Side-chain edits to a minibinder against a pentapeptide repeat protein

The target, a pentapeptide repeat-containing protein from Aerosakkonema funiforme, is modelled with this sequence: MEALSYGEAGFDVLIRALDDPVPQVRDTACLLLQSRIAKITVLKKGVGIWNKWRASTIRLEGINVDLSSVNLSEFDLSGFNLSNANLIGANLSGANLSGANLSGANLSEANLTDADLTNANLTAACLWKAELYGAKLRQGTVLQQTTMPDGKVI

The starting binder, a 91-residue minibinder, is: SDAERNELVEIAFDPGGDPDEQEEAFRRLRARYRPGDLTALLYLARGLVEMARYRGPDHSRAVADEIRADHPDDPTARRIIRAALEAIAAQ

Modelled complex:
Amino acid sequence: MEALSYGEAGFDVLIRALDDPVPQVRDTACLLLQSRIAKITVLKKGVGIWNKWRASTIRLEGINVDLSSVNLSEFDLSGFNLSNANLIGANLSGANLSGANLSGANLSEANLTDADLTNANLTAACLWKAELYGAKLRQGTVLQQTTMPDGKVI
Amino acid sequence: SDAERNELVEIAFDPGGDPDEQEEAFRRLRARYRPGDLTALLYLARGLVEMARYRGPDHSRAVADEIRADHPDDPTARRIIRAALEAIAAQ
């Protein structure tokens, strides 16, 4: 654990602690990964680490997942738990969101051009003014109580 | 020894606890901290976040500064305590 640099690389200790066998250590790591930069760092570590962080956030209540205006174009976000996330104005163009949990997410004004949303859960999500040209919204995608780009609630 | 630390953690992190008991438990956790003990360091960082709730953020920041000053050659402690300060600011 020596010689860790300050900044984005400095979250490595906290990210490893998300997988600690002791629950209090895992919850502590989650609580300390609250800055916007920390959340983006966790997201870049992939679905496994992200979903571990999300499991702790659900237990700890009140943790805000703010990914607004973040550039996630062409990211592999398949299977990510993005429930209730703030994705307002995010760039998700060409992203793989297949099987992602986007229930309750705010995707207002998000760019979802060419995004893969097959099997995604968009229950109660808001797509107000989102750009959906070329997005895959067909097979397995859950659209229940979802606000569509024109404001219609399905 | 780990049992004593766990008891102190339960007191220090109790959201409905008595602030005087919480701060005393934190002081005991701080006294046990040695560089290289990452679990203890994480518990100090969380204790600072909880202290901001029961003693206010300015008090907790002052204690964070003291801990960093106690360990000037410990870059891991500086980073983890910085994360605590950022969490306090986000409250």

The site lies near the target's N-terminus. Its helices supply Ala9, Gly10, Val13, Leu14, Ala17, Gln24, Val25, Thr28, Ala29, Leu31 and Leu32, and its loops add Ser5, Tyr6, Val22, Gln34 and Ser35. All structures and binding outcomes here are computed estimates, and none has been measured. Each variant is compared with the baseline, the best design up to that point. Edited residues belong to the binder, and the residues they touch belong to the target.

The first variant has leucine in place of both Ile80 and Arg82, in helix 5. Their contacts are unknown, since the starting design cannot be placed reliably on the target. Computed binding is essentially unchanged, and the placement remains uncertain.

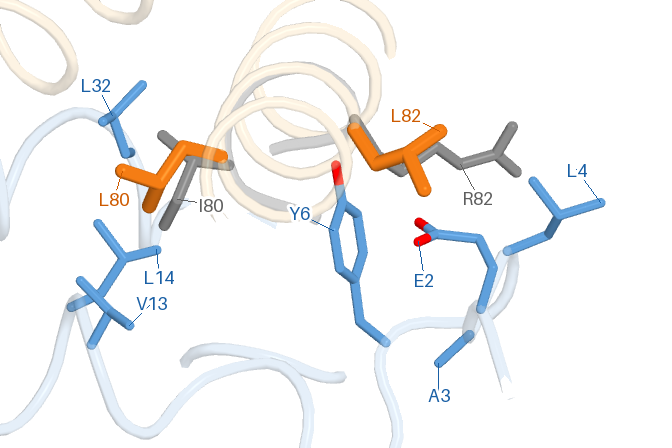
Leu80 and Leu82 near target Tyr6, Val13 and Leu14, with old side chains gray, new ones orange and target residues blue. In every panel, a dashed line is a polar contact in that particular model; the description keeps to bonds found in a majority of the models.

Next come tyrosine in place of Val9, lysine in place of Leu42, and glutamine in place of Arg46 and Arg79, again with no known contacts. Computed binding goes down. No dependable pose emerges to explain why.

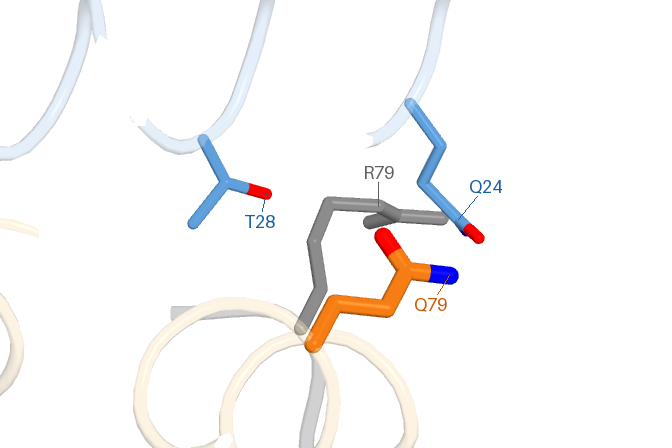
Glutamine in place of Arg79, with target Gln24 and Thr28.

Another variant has only phenylalanine in place of Leu42, in helix 3 of the still unplaced binder. Computed binding goes up, and this becomes the baseline. The binder now has a defined pose, with Phe42 against Val13, Leu14, Ala17, Val25, Thr28 and Ala29. The broad ring probably fills this mostly nonpolar patch better than leucine does.

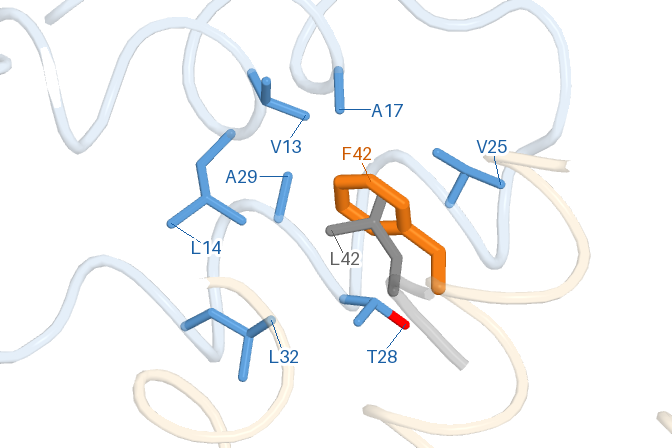
Phenylalanine in place of Leu42, among target Val13, Leu14, Ala17, Val25, Thr28 and Ala29.

Glycine in place of Ala45 is paired with isoleucine in place of Ala84. Both alanines graze Leu32, and Ala45 also brushes Thr28. Computed binding falls, and the pose becomes uncertain. Glycine may loosen helix 3, or isoleucine may crowd Leu32.

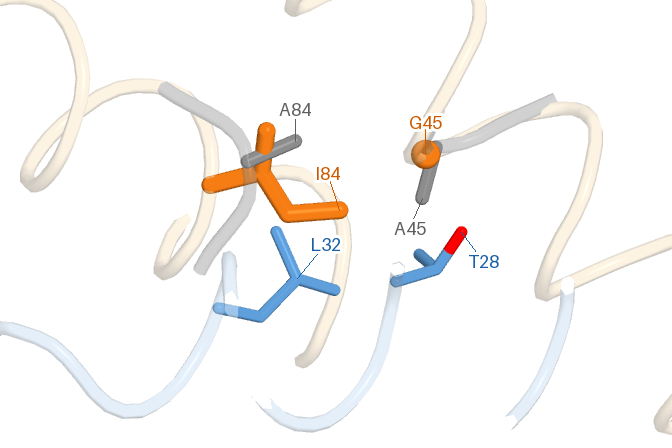
Gly45 and Ile84, with target Thr28 and Leu32.

The next variant has methionine in place of Phe13, lysine in place of Ala45, isoleucine in place of Pro75 and glutamine in place of Ile80. Phe13 rests on Gln24, Ala45 skims Thr28 and Leu32, Pro75 has no lasting contact, and Ile80 lies on Val13 and Leu14. Computed binding drops sharply, leaving no reliable pose. Putting polar groups at 45 and 80, beside nonpolar target residues, is a plausible cause.

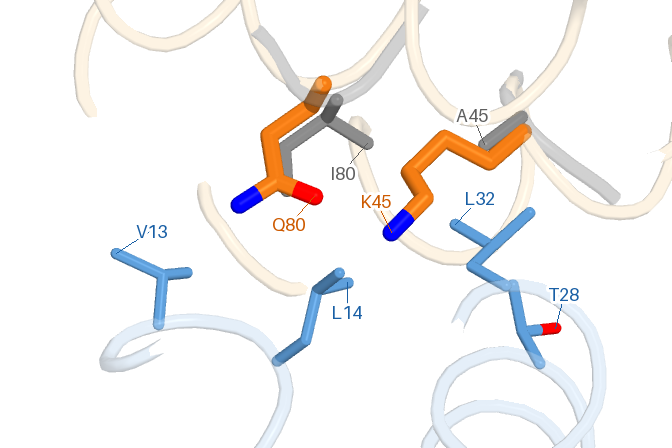
Lys45 and Gln80, with target Val13, Leu14, Thr28 and Leu32.

Asparagine in place of Thr39, which grazes Val25, joins tyrosine in place of Phe42 on the nonpolar patch. Leucine in place of Pro75 and lysine in place of Glu86 alter positions without steady contacts. Computed binding goes far down, and the pose is unresolved. Burying tyrosine's hydroxyl could be costly, though the other edits may contribute.

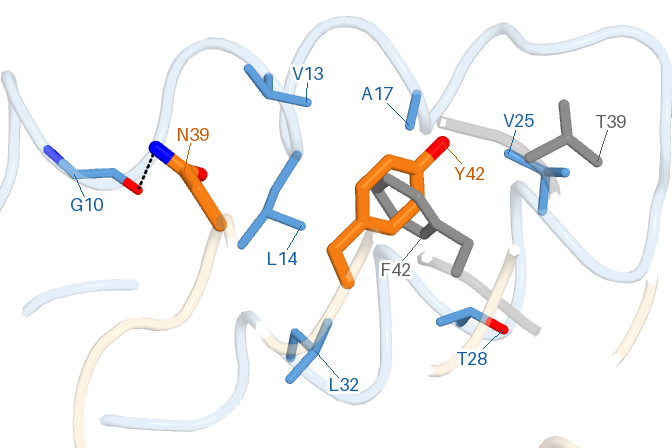
Asn39 and Tyr42, with target Val13, Leu14, Ala17 and Val25.

Glycine in place of Arg46 removes a side chain that hydrogen-bonds to Gln24 and leans on Thr28. Computed binding goes down. The binder no longer has a clear placement, suggesting that arginine helps hold this baseline in position.

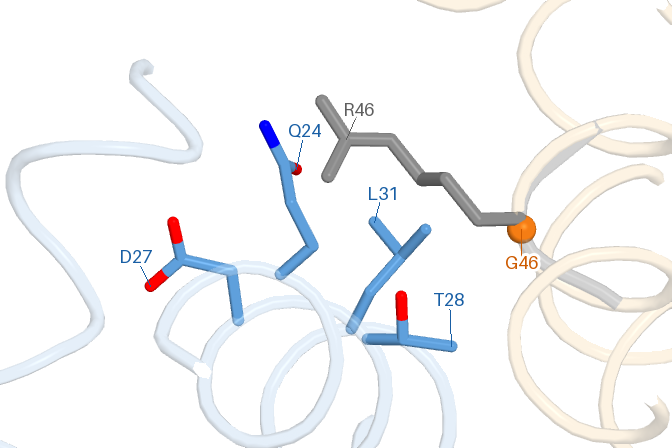
Glycine in place of Arg46, with target Gln24 and Thr28.

Tryptophan in place of Tyr43 and phenylalanine in place of Ile80 enlarge residues that touch, respectively, Val22 and the Val13–Leu14 pair. They come with methionine in place of Arg78 and tyrosine in place of Arg82, neither arginine being in steady contact. Computed binding falls steeply, with no trustworthy pose. The larger rings may not fit.

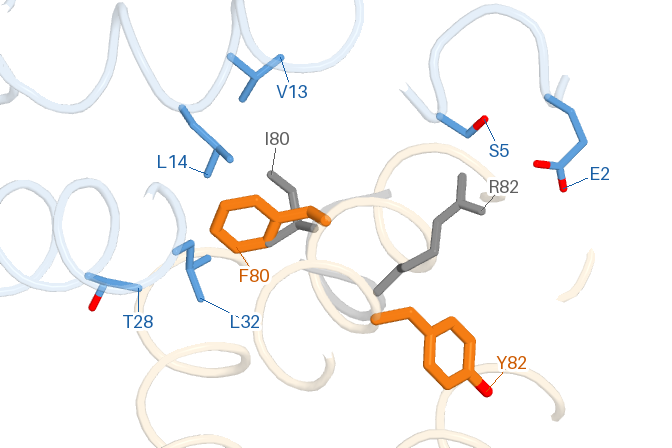
Phe80 and Tyr82, with target Ser5, Val13 and Leu14.

Another variant has leucine in place of Phe42, methionine in place of Ile80 and Glu86, and histidine in place of Ala83. Phe42 covers its patch, Ile80 meets Val13 and Leu14, Ala83 touches Leu32, and Glu86 has no regular partner. Computed binding holds about level. Leu42 keeps only Thr28 and Met80 only Leu14, but His83 hydrogen-bonds to the Gly10 backbone and packs against Phe11 and Leu14. Met86 also reaches Ser35, and the binder's Ala45 settles on Leu32. These gains may offset the lost ring, but the baseline stands.

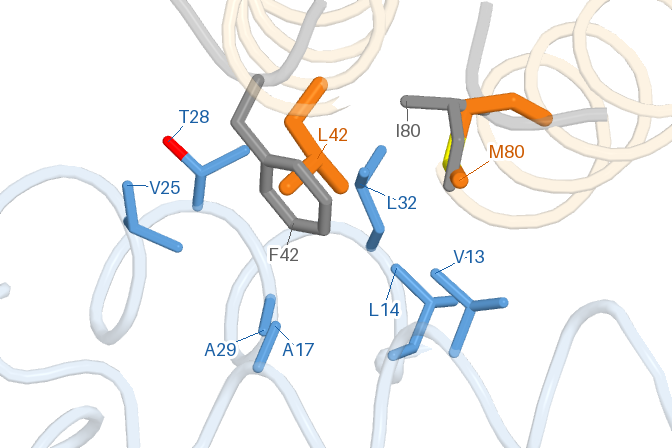
Leu42 and Met80, with target Val13, Leu14 and Thr28.

Tryptophan in place of Phe42 and asparagine in place of Ile80 alter two residues that share Val13 and Leu14. Alanine in place of Arg78 and valine in place of Glu86 lie outside the steady contacts. Computed binding goes down heavily, and no pose is dependable. Tryptophan may be too large for the patch, or asparagine too polar.

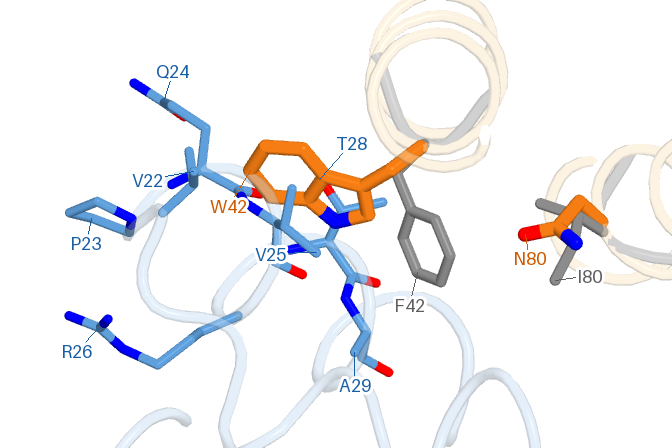
Trp42 and Asn80, with target Val22, Gln24, Val25 and Thr28.

Alanine in place of Pro75, which has no stable contact, accompanies isoleucine in place of Ala87, which brushes Leu31 and Leu32. Computed binding declines, and the placement becomes doubtful. A branched side chain at 87 may lack room.

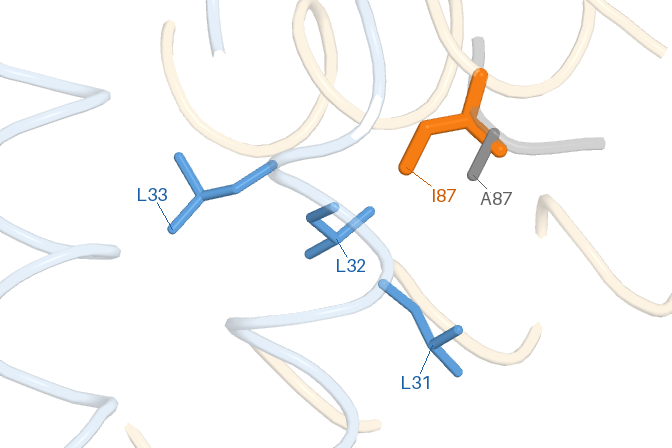
Isoleucine in place of Ala87, with target Leu31 and Leu32.

Glycine in place of Ala40, which makes no steady contact, is combined with leucine in place of Val49, which sits on Leu31. Computed binding goes up greatly, and both edits enter the baseline. Leu49 spans Leu31 and Leu32, while Gly40 gains no partner; Phe42 slips off Val13, and Ile80 off Leu14. Leucine's longer nonpolar reach is the likelier cause, although neither edit is tested alone.

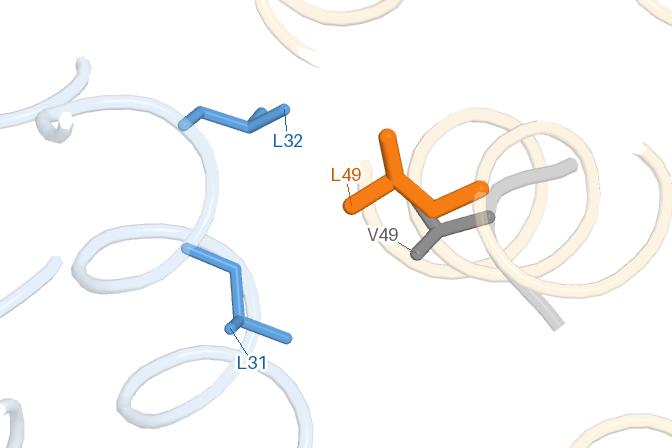
Leucine in place of Val49, with target Leu31 and Leu32.

Next are phenylalanine in place of Arg46, which hydrogen-bonds to Gln24 and touches Thr28 and Leu31, and lysine in place of Ala83, which rests on Leu32. Computed binding plunges. The binder adopts a different pose, with Phe46 on Tyr6, Gly10 and Leu14, and Lys83 against Arg16 and Ala17, forming a salt bridge with Asp20. These contacts apparently cannot replace the previous fit.

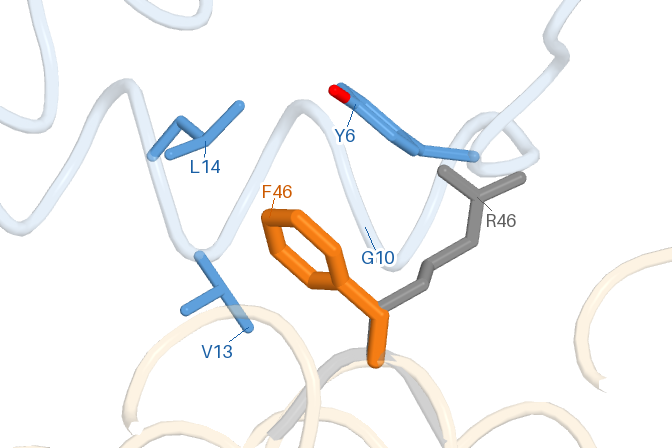
Phenylalanine in place of Arg46, with target Tyr6, Gly10 and Leu14.

Glutamate in place of Pro75 changes a residue without a steady partner. Computed binding barely moves, and the edit is not kept. Glu75 finds no partner either, which probably explains the indifference. Phe42 regains Val13 and Ile80 regains Leu14, while the binder's Arg79 leaves Gly10.

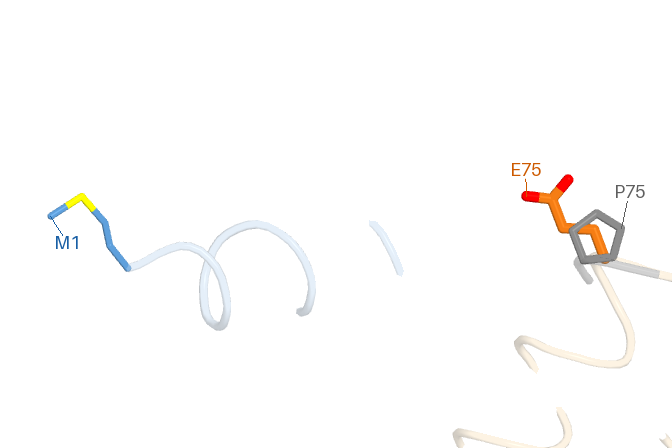
Glutamate in place of Pro75, with target Met1.

A further variant repeats glutamate in place of Pro75, with leucine in place of Phe42 and Ala83 and phenylalanine in place of Arg46. This removes the ring on the patch, a methyl group on Leu32 and the hydrogen bond to Gln24. Computed binding goes far down, without a credible pose. Since Glu75 alone is neutral, the other edits are the likely cause.

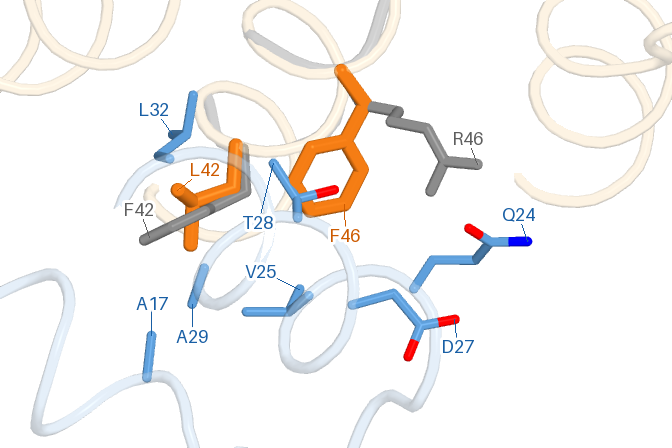
Leu42 and Phe46, with target Gln24, Val25 and Thr28.

Lysine in place of Val9 and histidine in place of Arg46 change two partners of Gln24. They come with isoleucine in place of the non-contacting Pro75 and valine in place of Arg79, which touches Gly10. Computed binding decreases. Lys9 and Val79 keep the old partners, and His46 hydrogen-bonds to Gln24 and Thr28 but loses Leu31. With several contacts gained elsewhere, the interface does not readily explain the decline.

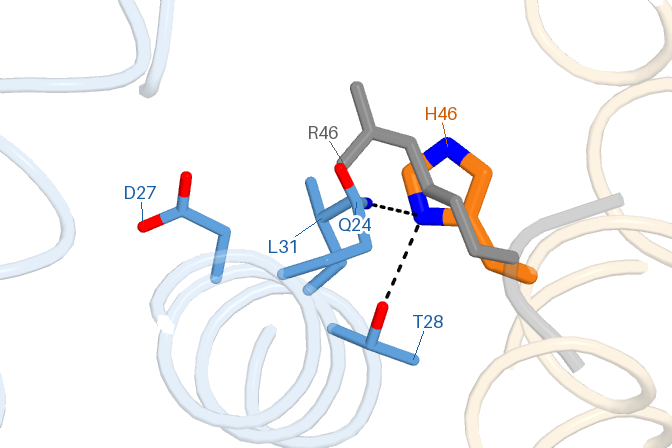
Histidine in place of Arg46, with target Gln24, Thr28 and Leu31.

Glycine in place of Arg46, the partner of Gln24, Thr28 and Leu31, now joins leucine in place of Arg79 and Ala90 and glutamine in place of Arg82. Arg79 touches Gly10, Arg82 grazes Tyr6, and Ala90 has no consistent contact. Computed binding goes up, and all four edits join the baseline. Leu79 covers Tyr6, Ala9 and Gly10, Gln82 meets Ser5 and Tyr6, and Leu90 reaches Ser35. The binder's Phe42 and Thr76 also gain Val13, and Ile80 gains Leu14. Gly46 only skims Thr28 and was unfavorable alone in an earlier baseline, so wider packing along helix 5 may outweigh the lost hydrogen bond.

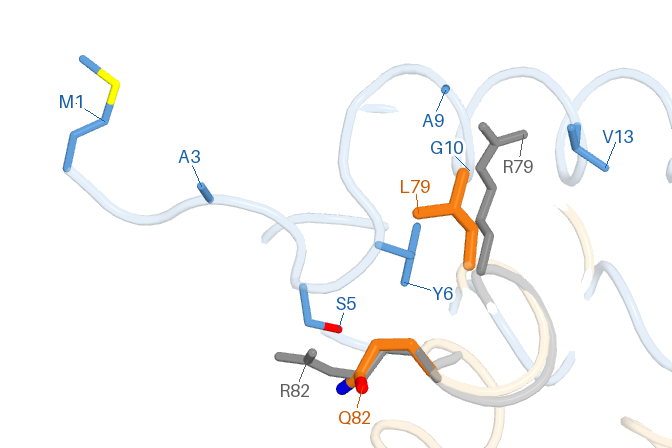
Leu79 and Gln82, with target Ser5, Tyr6, Ala9 and Gly10.

Another variant has isoleucine in place of Val9, glutamate in place of Phe13 and Ala83, and phenylalanine in place of Leu90. Val9 grazes Gln24, Phe13 rests on it, Ala83 touches Tyr6 and Leu32, and Leu90 meets Ser35. Computed binding drops a long way. Ile9 and Phe90 keep those partners, but Glu13 only brushes Gln24 and Thr28, and Glu83 lies against Phe11 and Leu14. Helix 5 also loses contacts with Ser5, Ala9 and Val13. A charge pressed against nonpolar side chains is a likely penalty.

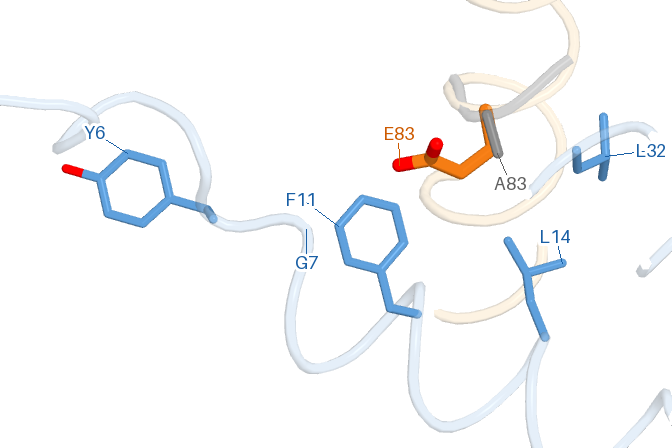
Glutamate in place of Ala83, with target Tyr6, Phe11, Leu14 and Leu32.

The best design overall carries Gly40, Phe42, Gly46, Leu49, Leu79, Gln82 and Leu90. Its interface is modelled with confidence, and its computed binding is far above that of the start. Its sequence is: SDAERNELVEIAFDPGGDPDEQEEAFRRLRARYRPGDLTGLFYLAGGLLEMARYRGPDHSRAVADEIRADHPDDPTARLIIQAALEAIALQ

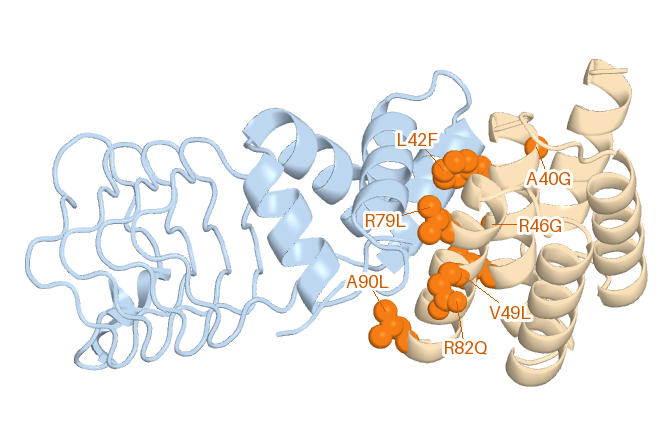
The final complex, with the target pale blue, the binder pale orange and side chains that differ from the start as orange spheres.

The predictions favor mainly nonpolar packing from binder helices 3 and 5. Phenylalanine at 42, on the target patch around Leu14 and Val25, is the one gain traced to a single edit. Leucine at 49 suits target Leu31 and Leu32, and an aliphatic residue at 80 suits Val13 and Leu14. Leu79, Gln82 and Leu90 extend the interface to the target's Ser5, Tyr6 and Ser35, while the binder's Phe13 and Tyr43 cover Gln24. Alanine is the safest choice at 45, 83, 84 and 87, near target Leu32, although histidine at 83 is tolerated in one combination. Arg46 appears dispensable only alongside other changes. On the evidence of combined edits, the predictions disfavor tyrosine or tryptophan at 42, amides or phenylalanine at 80, and charge at 45 or 83.